The target is a bacterial HicB family antitoxin from a type II toxin-antitoxin system.

Target sequence: MSSTTTNGIAQTHHKTSAKRKPEESLLVSNYNFTVVFTPAEEGGYTVTCPVLPGLVTEGDTLREAREMAREAITGYLEVLMKHGQPLPEKKSRVRTEQIEIKVMAAA

Starting nanobody, numbered sequentially along the chain: EVQLVESGGGLVQPGGSLRLSCAASGFTISSYRISWVRQAPGKGLEWIGRILRNGGTDYNPSLKSLVTISRDNSKNTLYLQMNSLRAEDTATYYCARGLWQFEPLGQLYISASYWGQGTTVTVSS

Modelled complex:
């Protein structure tokens, strides 16, 4: 929600309160993003997205954090499109791996 | 339904203090992280700070010395205490739940799942 705009989108075309949305015709594109859920000390999750710098949100459960991630990523892309900026690739190139490290403990 | 209602705004002289309230309904305020955000006339949104579920607080470093966030769980209400107010603190102040932010073009964008209607603070002689 920006002001004069609301749920973060220019208000010259409506509402913006909860951000969404009467039905409208939209061009559909499929994007896949790698999202990182980091447990918070007080419970819940902080959400970041490696290919979208600066994006941060949170949720009190994993389900909520996923929902917030979708909303934040959508907002990010809408801002890029509004400003004529290149969109990220539809399929993320981010890879995740678990690498085992053995550490010798001193007695 | 989730609602947030801010109150306590008004006209105050420079150097004065003011406490804003954010009454929550439809949810238990201590079960969520809640932020205060403000918007000066003609400007973008500025994050002030937040209160965590455990009661801890985080503040925008540029405002940390001027504000304090607290809550009263028995009244389901969040507070923003502001001191030493200046003309540049004139703004509409909002509380928000489910906040997210990003900086795609070096410019900070802030939005949230639920907002209050805002309360206006004017700092003027």

All structures here are computed rather than measured, as is every verdict on whether binding strengthens, weakens or holds.

Problem: The starting nanobody, our first baseline, has no reliable pose on the target, so its contacts are unknown. What does R53->Y in its CDR2 loop do?

Solution: Predicted affinity is about the same. Trading a positive charge for an aromatic ring leaves the pose uncertain, and the replacement is not kept.

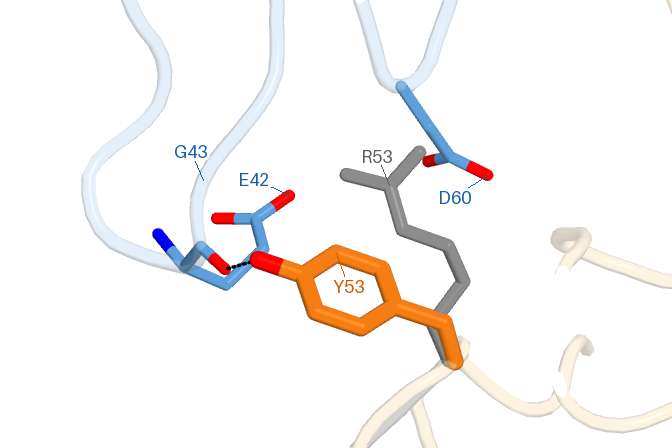
R53->Y near target E42, G43 and D60, with the old binder laid onto the new pose, the old side chain gray, the new one orange and target residues blue. Dashes in these pictures mark polar contacts in a single prediction; the text goes by what most predictions agree on, which may be fewer bonds.

Problem: Binder R33, in CDR1, also has no known partner. How does R33->T fare?

Solution: Predicted affinity falls, so R33 stays. Losing the charge may matter, but there is no dependable pose to check that against.

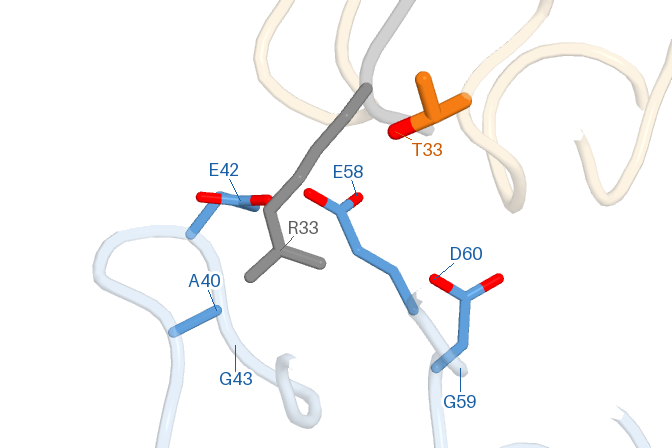
R33->T with target A40, E42, G43, E58, G59 and D60.

Problem: What if A112->W puts a large ring in the binder's CDR3, at a position whose contacts are unknown?

Solution: The variant is predicted to bind more weakly and is dropped. Its placement remains too uncertain to suggest why.

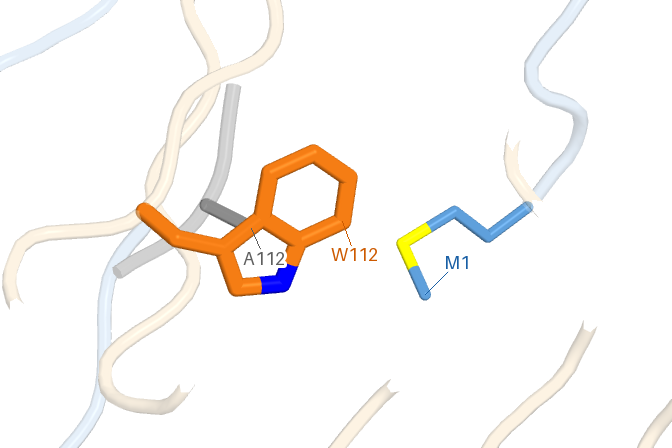
A112->W with target M1.

Problem: Y32->F removes a hydroxyl from CDR1 of the same unplaced baseline. Does that matter?

Solution: Predicted binding hardly changes, and no reliable pose emerges. The baseline keeps Y32.

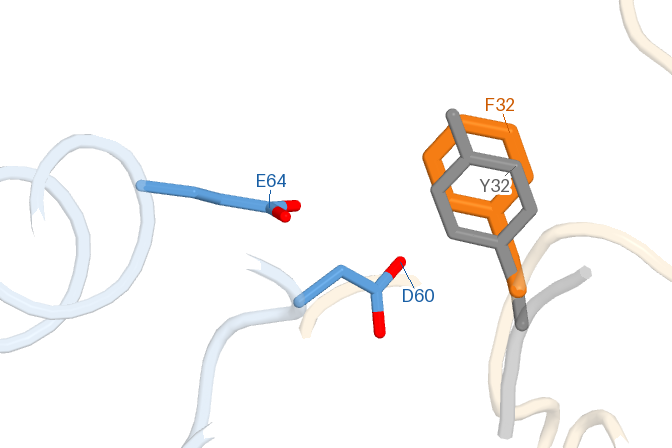
Y32->F with target D60 and E64.

Problem: This round pairs P104->L with S111->G in CDR3, where neither old residue has known contacts. What follows?

Solution: Predicted affinity rises, and the pair enters the baseline. There is now a credible pose, with binder L104 against target Y76, V79 and L80, while G111 only grazes target T12. Leucine plausibly suits this hydrophobic helix face, though both replacements could also free the loop to bend, and neither is tested alone.

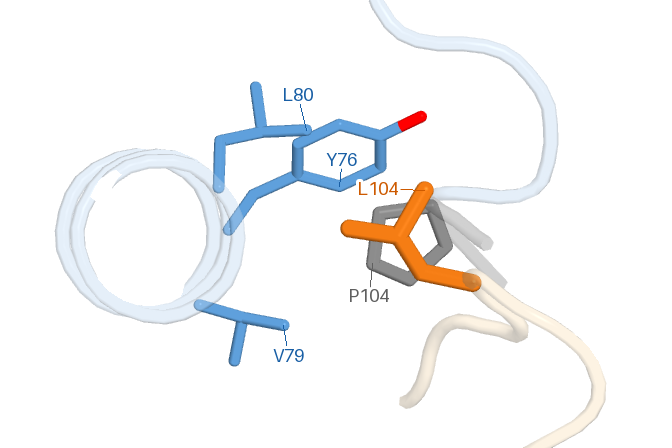
P104->L with target Y76, V79 and L80.

Problem: Binder R33 forms salt bridges with target E42, E58 and D60, and W100 in CDR3 rests on target T57, E71 and A72. What do R33->A and W100->Y do together?

Solution: Predicted affinity holds roughly level, and neither is kept. A33 merely brushes target E58, while Y100 retains the tryptophan's partners. The pose shifts, and new hydrogen bonds from binder R53 to target G43 and binder L99 to target T57 may offset the lost salt bridges.

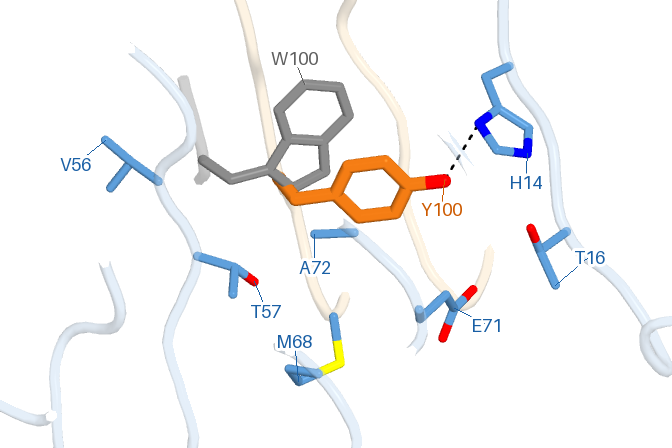
W100->Y with target residues including T57, M68, E71 and A72.

Problem: In CDR3, Q101 pairs its backbone with target V56, L108 grazes target N7, and Y109 lies against target V79. How about Q101->F, L108->P and Y109->F?

Solution: The trio is predicted to impair binding and is discarded. In a shifted pose, F101 keeps the backbone bond and touches target M1 and V56, P108 skims target I9 and A10, and F109 still meets V79. These contacts do not explain the decline.

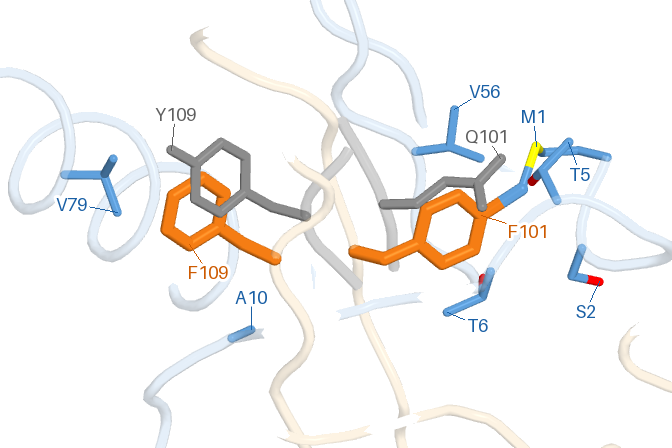
Q101->F and Y109->F with target residues including M1, V56 and V79.

Problem: Binder Y32 sits against target D60 and E64. What is the effect of Y32->D?

Solution: Predicted affinity falls, and the tyrosine stays. D32 puts a negative charge near target E64, making repulsion the likely cause. The pose also moves, and binder R33 and R53 lose hydrogen bonds to target D60.

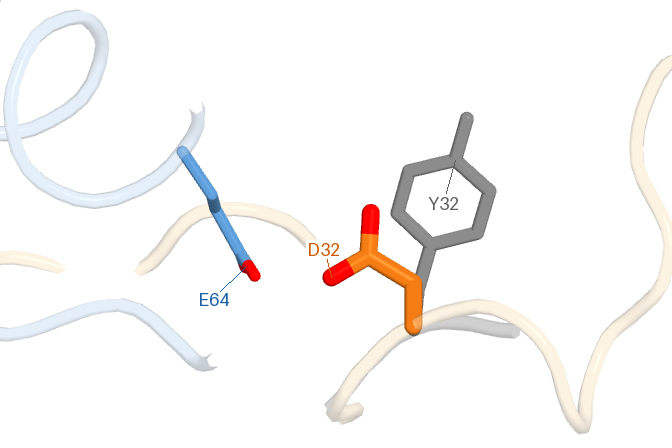
Y32->D near target E64, with the old binder laid onto the new pose.

Problem: S31 in CDR1 just reaches target D60, and L52 in CDR2 leans on target E42. What comes of S31->T with L52->Q?

Solution: The pair is predicted to leave binding much as it is, so the baseline stands. Both new side chains keep the old contacts, which suggests some tolerance here. Elsewhere, framework L45 comes to rest on target T12.

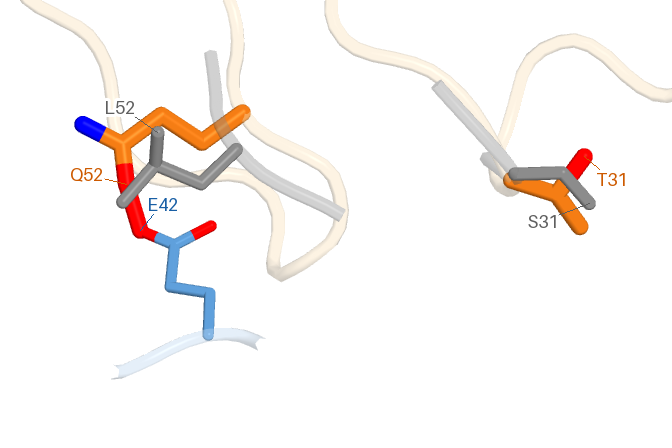
L52->Q and S31->T with target E42.

Problem: Binder R53 touches target G43 and holds target D60 through a salt bridge and a hydrogen bond to its backbone. How does R53->K compare?

Solution: There is little difference in predicted affinity, and R53 remains. The pose adjusts, with K53 lying against target D60 and making a backbone hydrogen bond to target E42. Arginine's particular contacts seem replaceable.

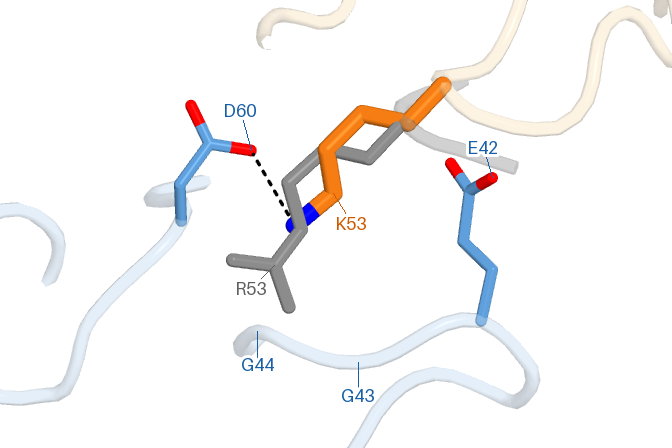
R53->K with target E42, G43, G44 and D60.

Problem: Binder Y32 contacts target D60 and E64. In CDR3, G98 lightly touches target E64 and M68, and F102 nestles among target L55, G75, Y76 and V79. What happens with Y32->R, G98->L and F102->P?

Solution: Predicted affinity falls sharply, no reliable pose survives, and the set is rejected. Proline removes a ring from a hydrophobic patch and restricts the backbone, so it is a reasonable suspect, but the other replacements may share the blame.

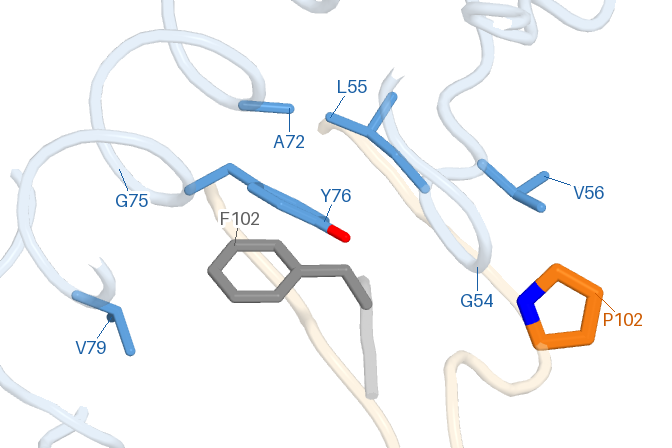
F102->P, with the variant laid onto the earlier pose, near target residues including L55, G75, Y76 and V79.

Problem: S113 in CDR3 lies against target M68. What does S113->A change?

Solution: This variant is predicted to bind more tightly and becomes the baseline. A113 still meets M68, and a nonpolar methyl probably suits methionine better than a hydroxyl does. Binder L99 also gains a backbone hydrogen bond with target E58, while binder R53 gives up its salt bridge to target D60.

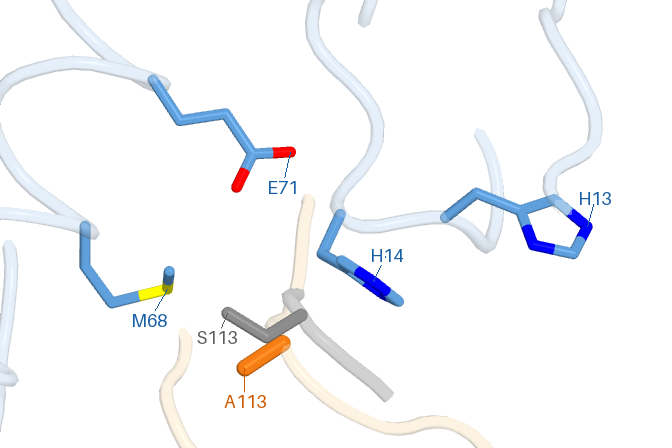
S113->A with target H13, H14, M68 and E71.

Problem: Binder Q101 is hydrogen-bonded to target V56, backbone to backbone. Where does Q101->R lead?

Solution: Predicted binding is essentially unchanged, and Q101 is retained. R101 makes the same bond, likely because that bond needs no side-chain atoms.

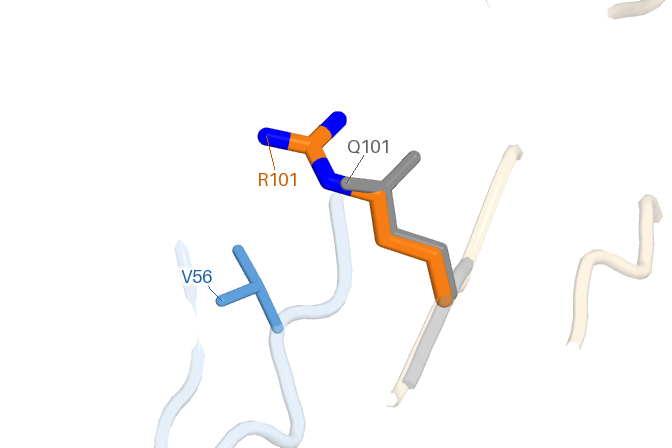
Q101->R with target V56.

Problem: R50 in CDR2 forms a salt bridge with target E58, whereas binder A112 has no consistent partner. What do R50->G and A112->T bring?

Solution: The design is predicted to bind far more weakly and can no longer be placed reliably, so both are dropped. Removing the salt bridge is a likely cause. Still, the earlier A112->W also lowers predicted affinity, so position 112 may contribute.

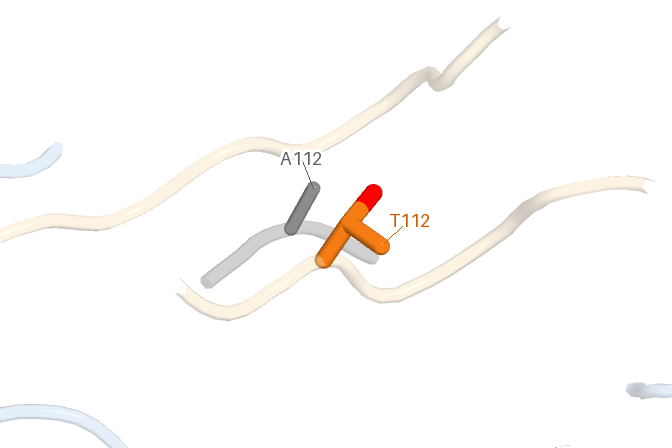
A112->T, with no target residue close enough to draw.

Problem: Binder R33 bridges to target E42 and E58, G98 grazes target E58 and M68, and Q101 pairs with the backbone of target V56. How do R33->L, G98->Y and Q101->F work out?

Solution: Together they are predicted to impair binding, and none is kept. Y98 hydrogen-bonds to target D60 and E64 and F101 preserves the backbone pairing, but L33 scarcely reaches the glutamates. The pose shifts, and binder R97 loses its salt bridge to target E64. The lost charge pairs may outweigh the added contacts.

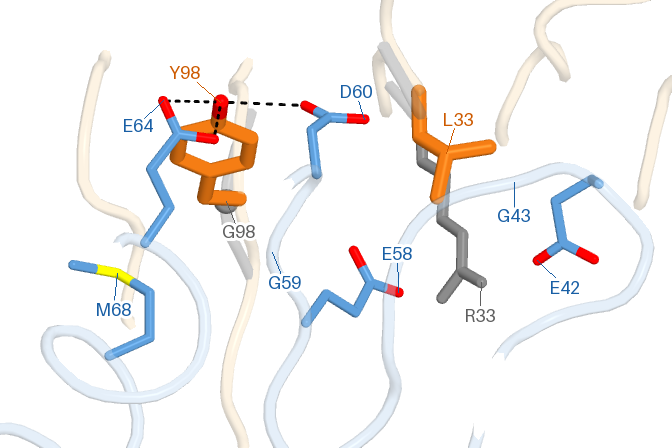
R33->L and G98->Y with target residues including E42, E58, D60, E64 and M68.

Problem: Binder S31 skims target D60, R33 pairs with target E42 and E58, and R53 touches target E42, G43 and the backbone of D60. What is the result of S31->K, R33->Y and R53->K?

Solution: Predicted affinity falls, leaving the baseline intact. Y33 rests on target E58 in an altered pose, and neither lysine finds a steady partner. The salt bridge from binder R97 to target E64 goes too. Nearby positive charge apparently does not stand in for well-placed salt bridges.

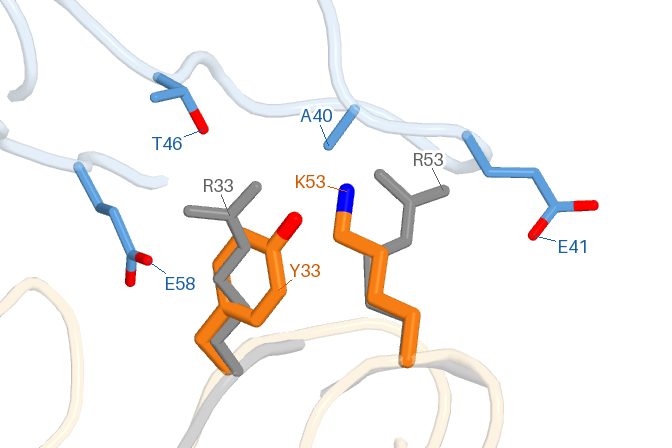
R33->Y and R53->K near target A40, E41, T46 and E58, with the old binder laid onto the new pose.

Problem: In CDR3, R97 makes a salt bridge with target E64, and L105 lies against target H83 and Q85. What about R97->L with L105->I?

Solution: Weaker binding is predicted, so both are set aside. The pose shifts, L97 only brushes target D60, and I105 keeps H83 but loses Q85. Either the missing charge or the reduced packing could be responsible.

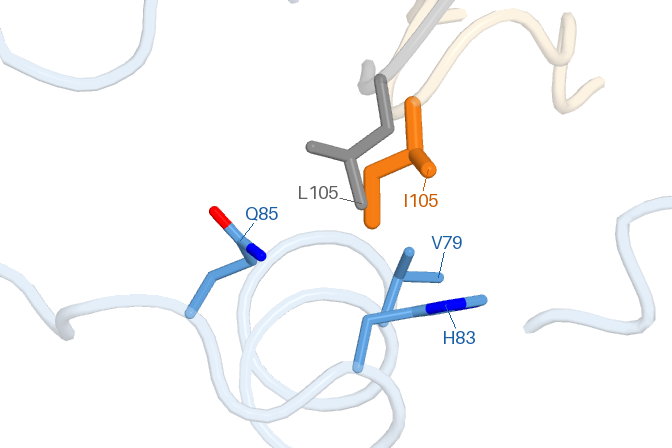
L105->I with target V79, H83 and Q85.

Problem: Binder Y32 touches target D60, W100 covers target T57 and A72, and Q101 bonds to the backbone of target V56. How does a round of Y32->S, W100->P and Q101->L turn out?

Solution: It is predicted to impair binding severely, leaves no trustworthy pose, and is not carried forward. Proline at 100 removes a large ring and may distort the stretch that pairs with the target's strand, although this round cannot isolate its effect.

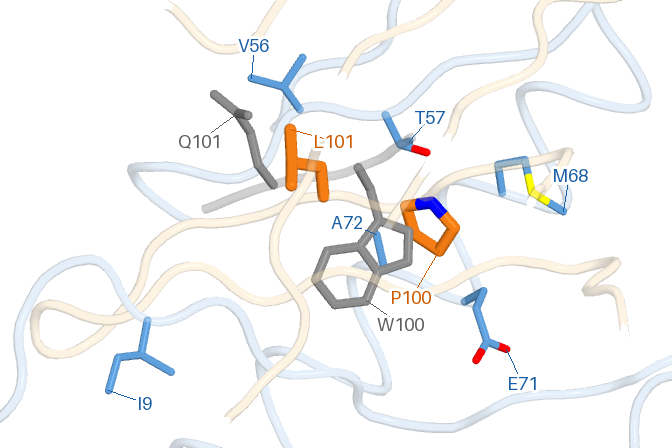
W100->P and Q101->L with target I9, V56, T57, M68, E71 and A72.

Problem: Binder Y32 rests on target D60, while Q107 and Y114 in CDR3 have no lasting target contact. What do Y32->S, Q107->V and Y114->N do?

Solution: Predicted affinity rises greatly, and all three join the baseline. In a shifted pose, S32 hydrogen-bonds to target D60, and binder R97 gains a salt bridge to that same residue. The smaller serine may make room for this arrangement. V107 and N114 still lack steady contacts but could influence loop shape, so the credit belongs to the set.

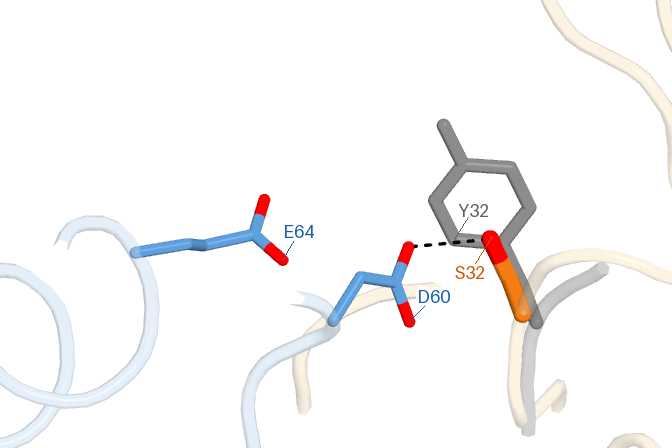
Y32->S with target D60 and E64.

This last variant is the best of the series and is predicted to bind far more tightly than the start, with a confidently modelled interface. It carries Y32->S, P104->L, Q107->V, S111->G, S113->A and Y114->N.

Final sequence: EVQLVESGGGLVQPGGSLRLSCAASGFTISSSRISWVRQAPGKGLEWIGRILRNGGTDYNPSLKSLVTISRDNSKNTLYLQMNSLRAEDTATYYCARGLWQFELLGVLYIGAANWGQGTTVTVSS

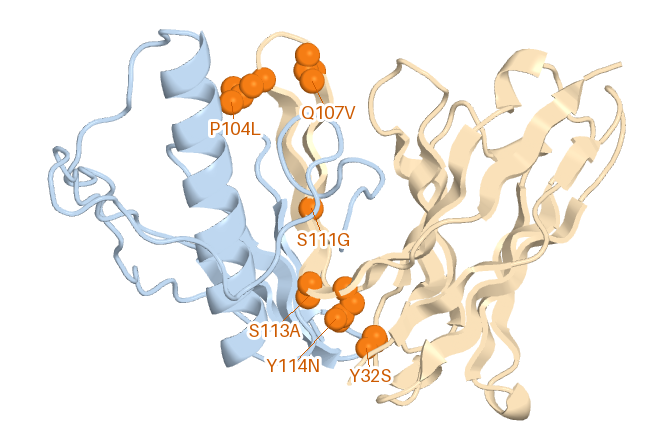
The final complex, with the target pale blue, the binder pale orange and side chains that differ from the start as orange spheres.

The predictions favor a binder that meets the target's acidic patch with well-placed arginines: R33 for target E42 and E58, R50 for E58, and R97 for D60 and E64. Variants lacking one of these lose predicted affinity, except when R33->A comes with W100->Y. Beside them, the best design has a small, neutral hydrogen-bond donor at binder position 32.

Along the target's helices, the predictions favor hydrophobic side chains from CDR3. Aromatic W100 covers target M68, E71 and A72, while F102 and L104 share target Y76 and V79, with Y109 also on V79. L105 reaches target H83, and little A113 sits against M68. Binder residues 99 and 101 use their backbones to pair with the target strand at E58 and V56.

Binder positions 31, 52 and 53 appear more forgiving. The things to avoid are a negative charge at 32, bulk at 112 and, judging from combined replacements only, proline in place of the aromatic rings at 100 and 102.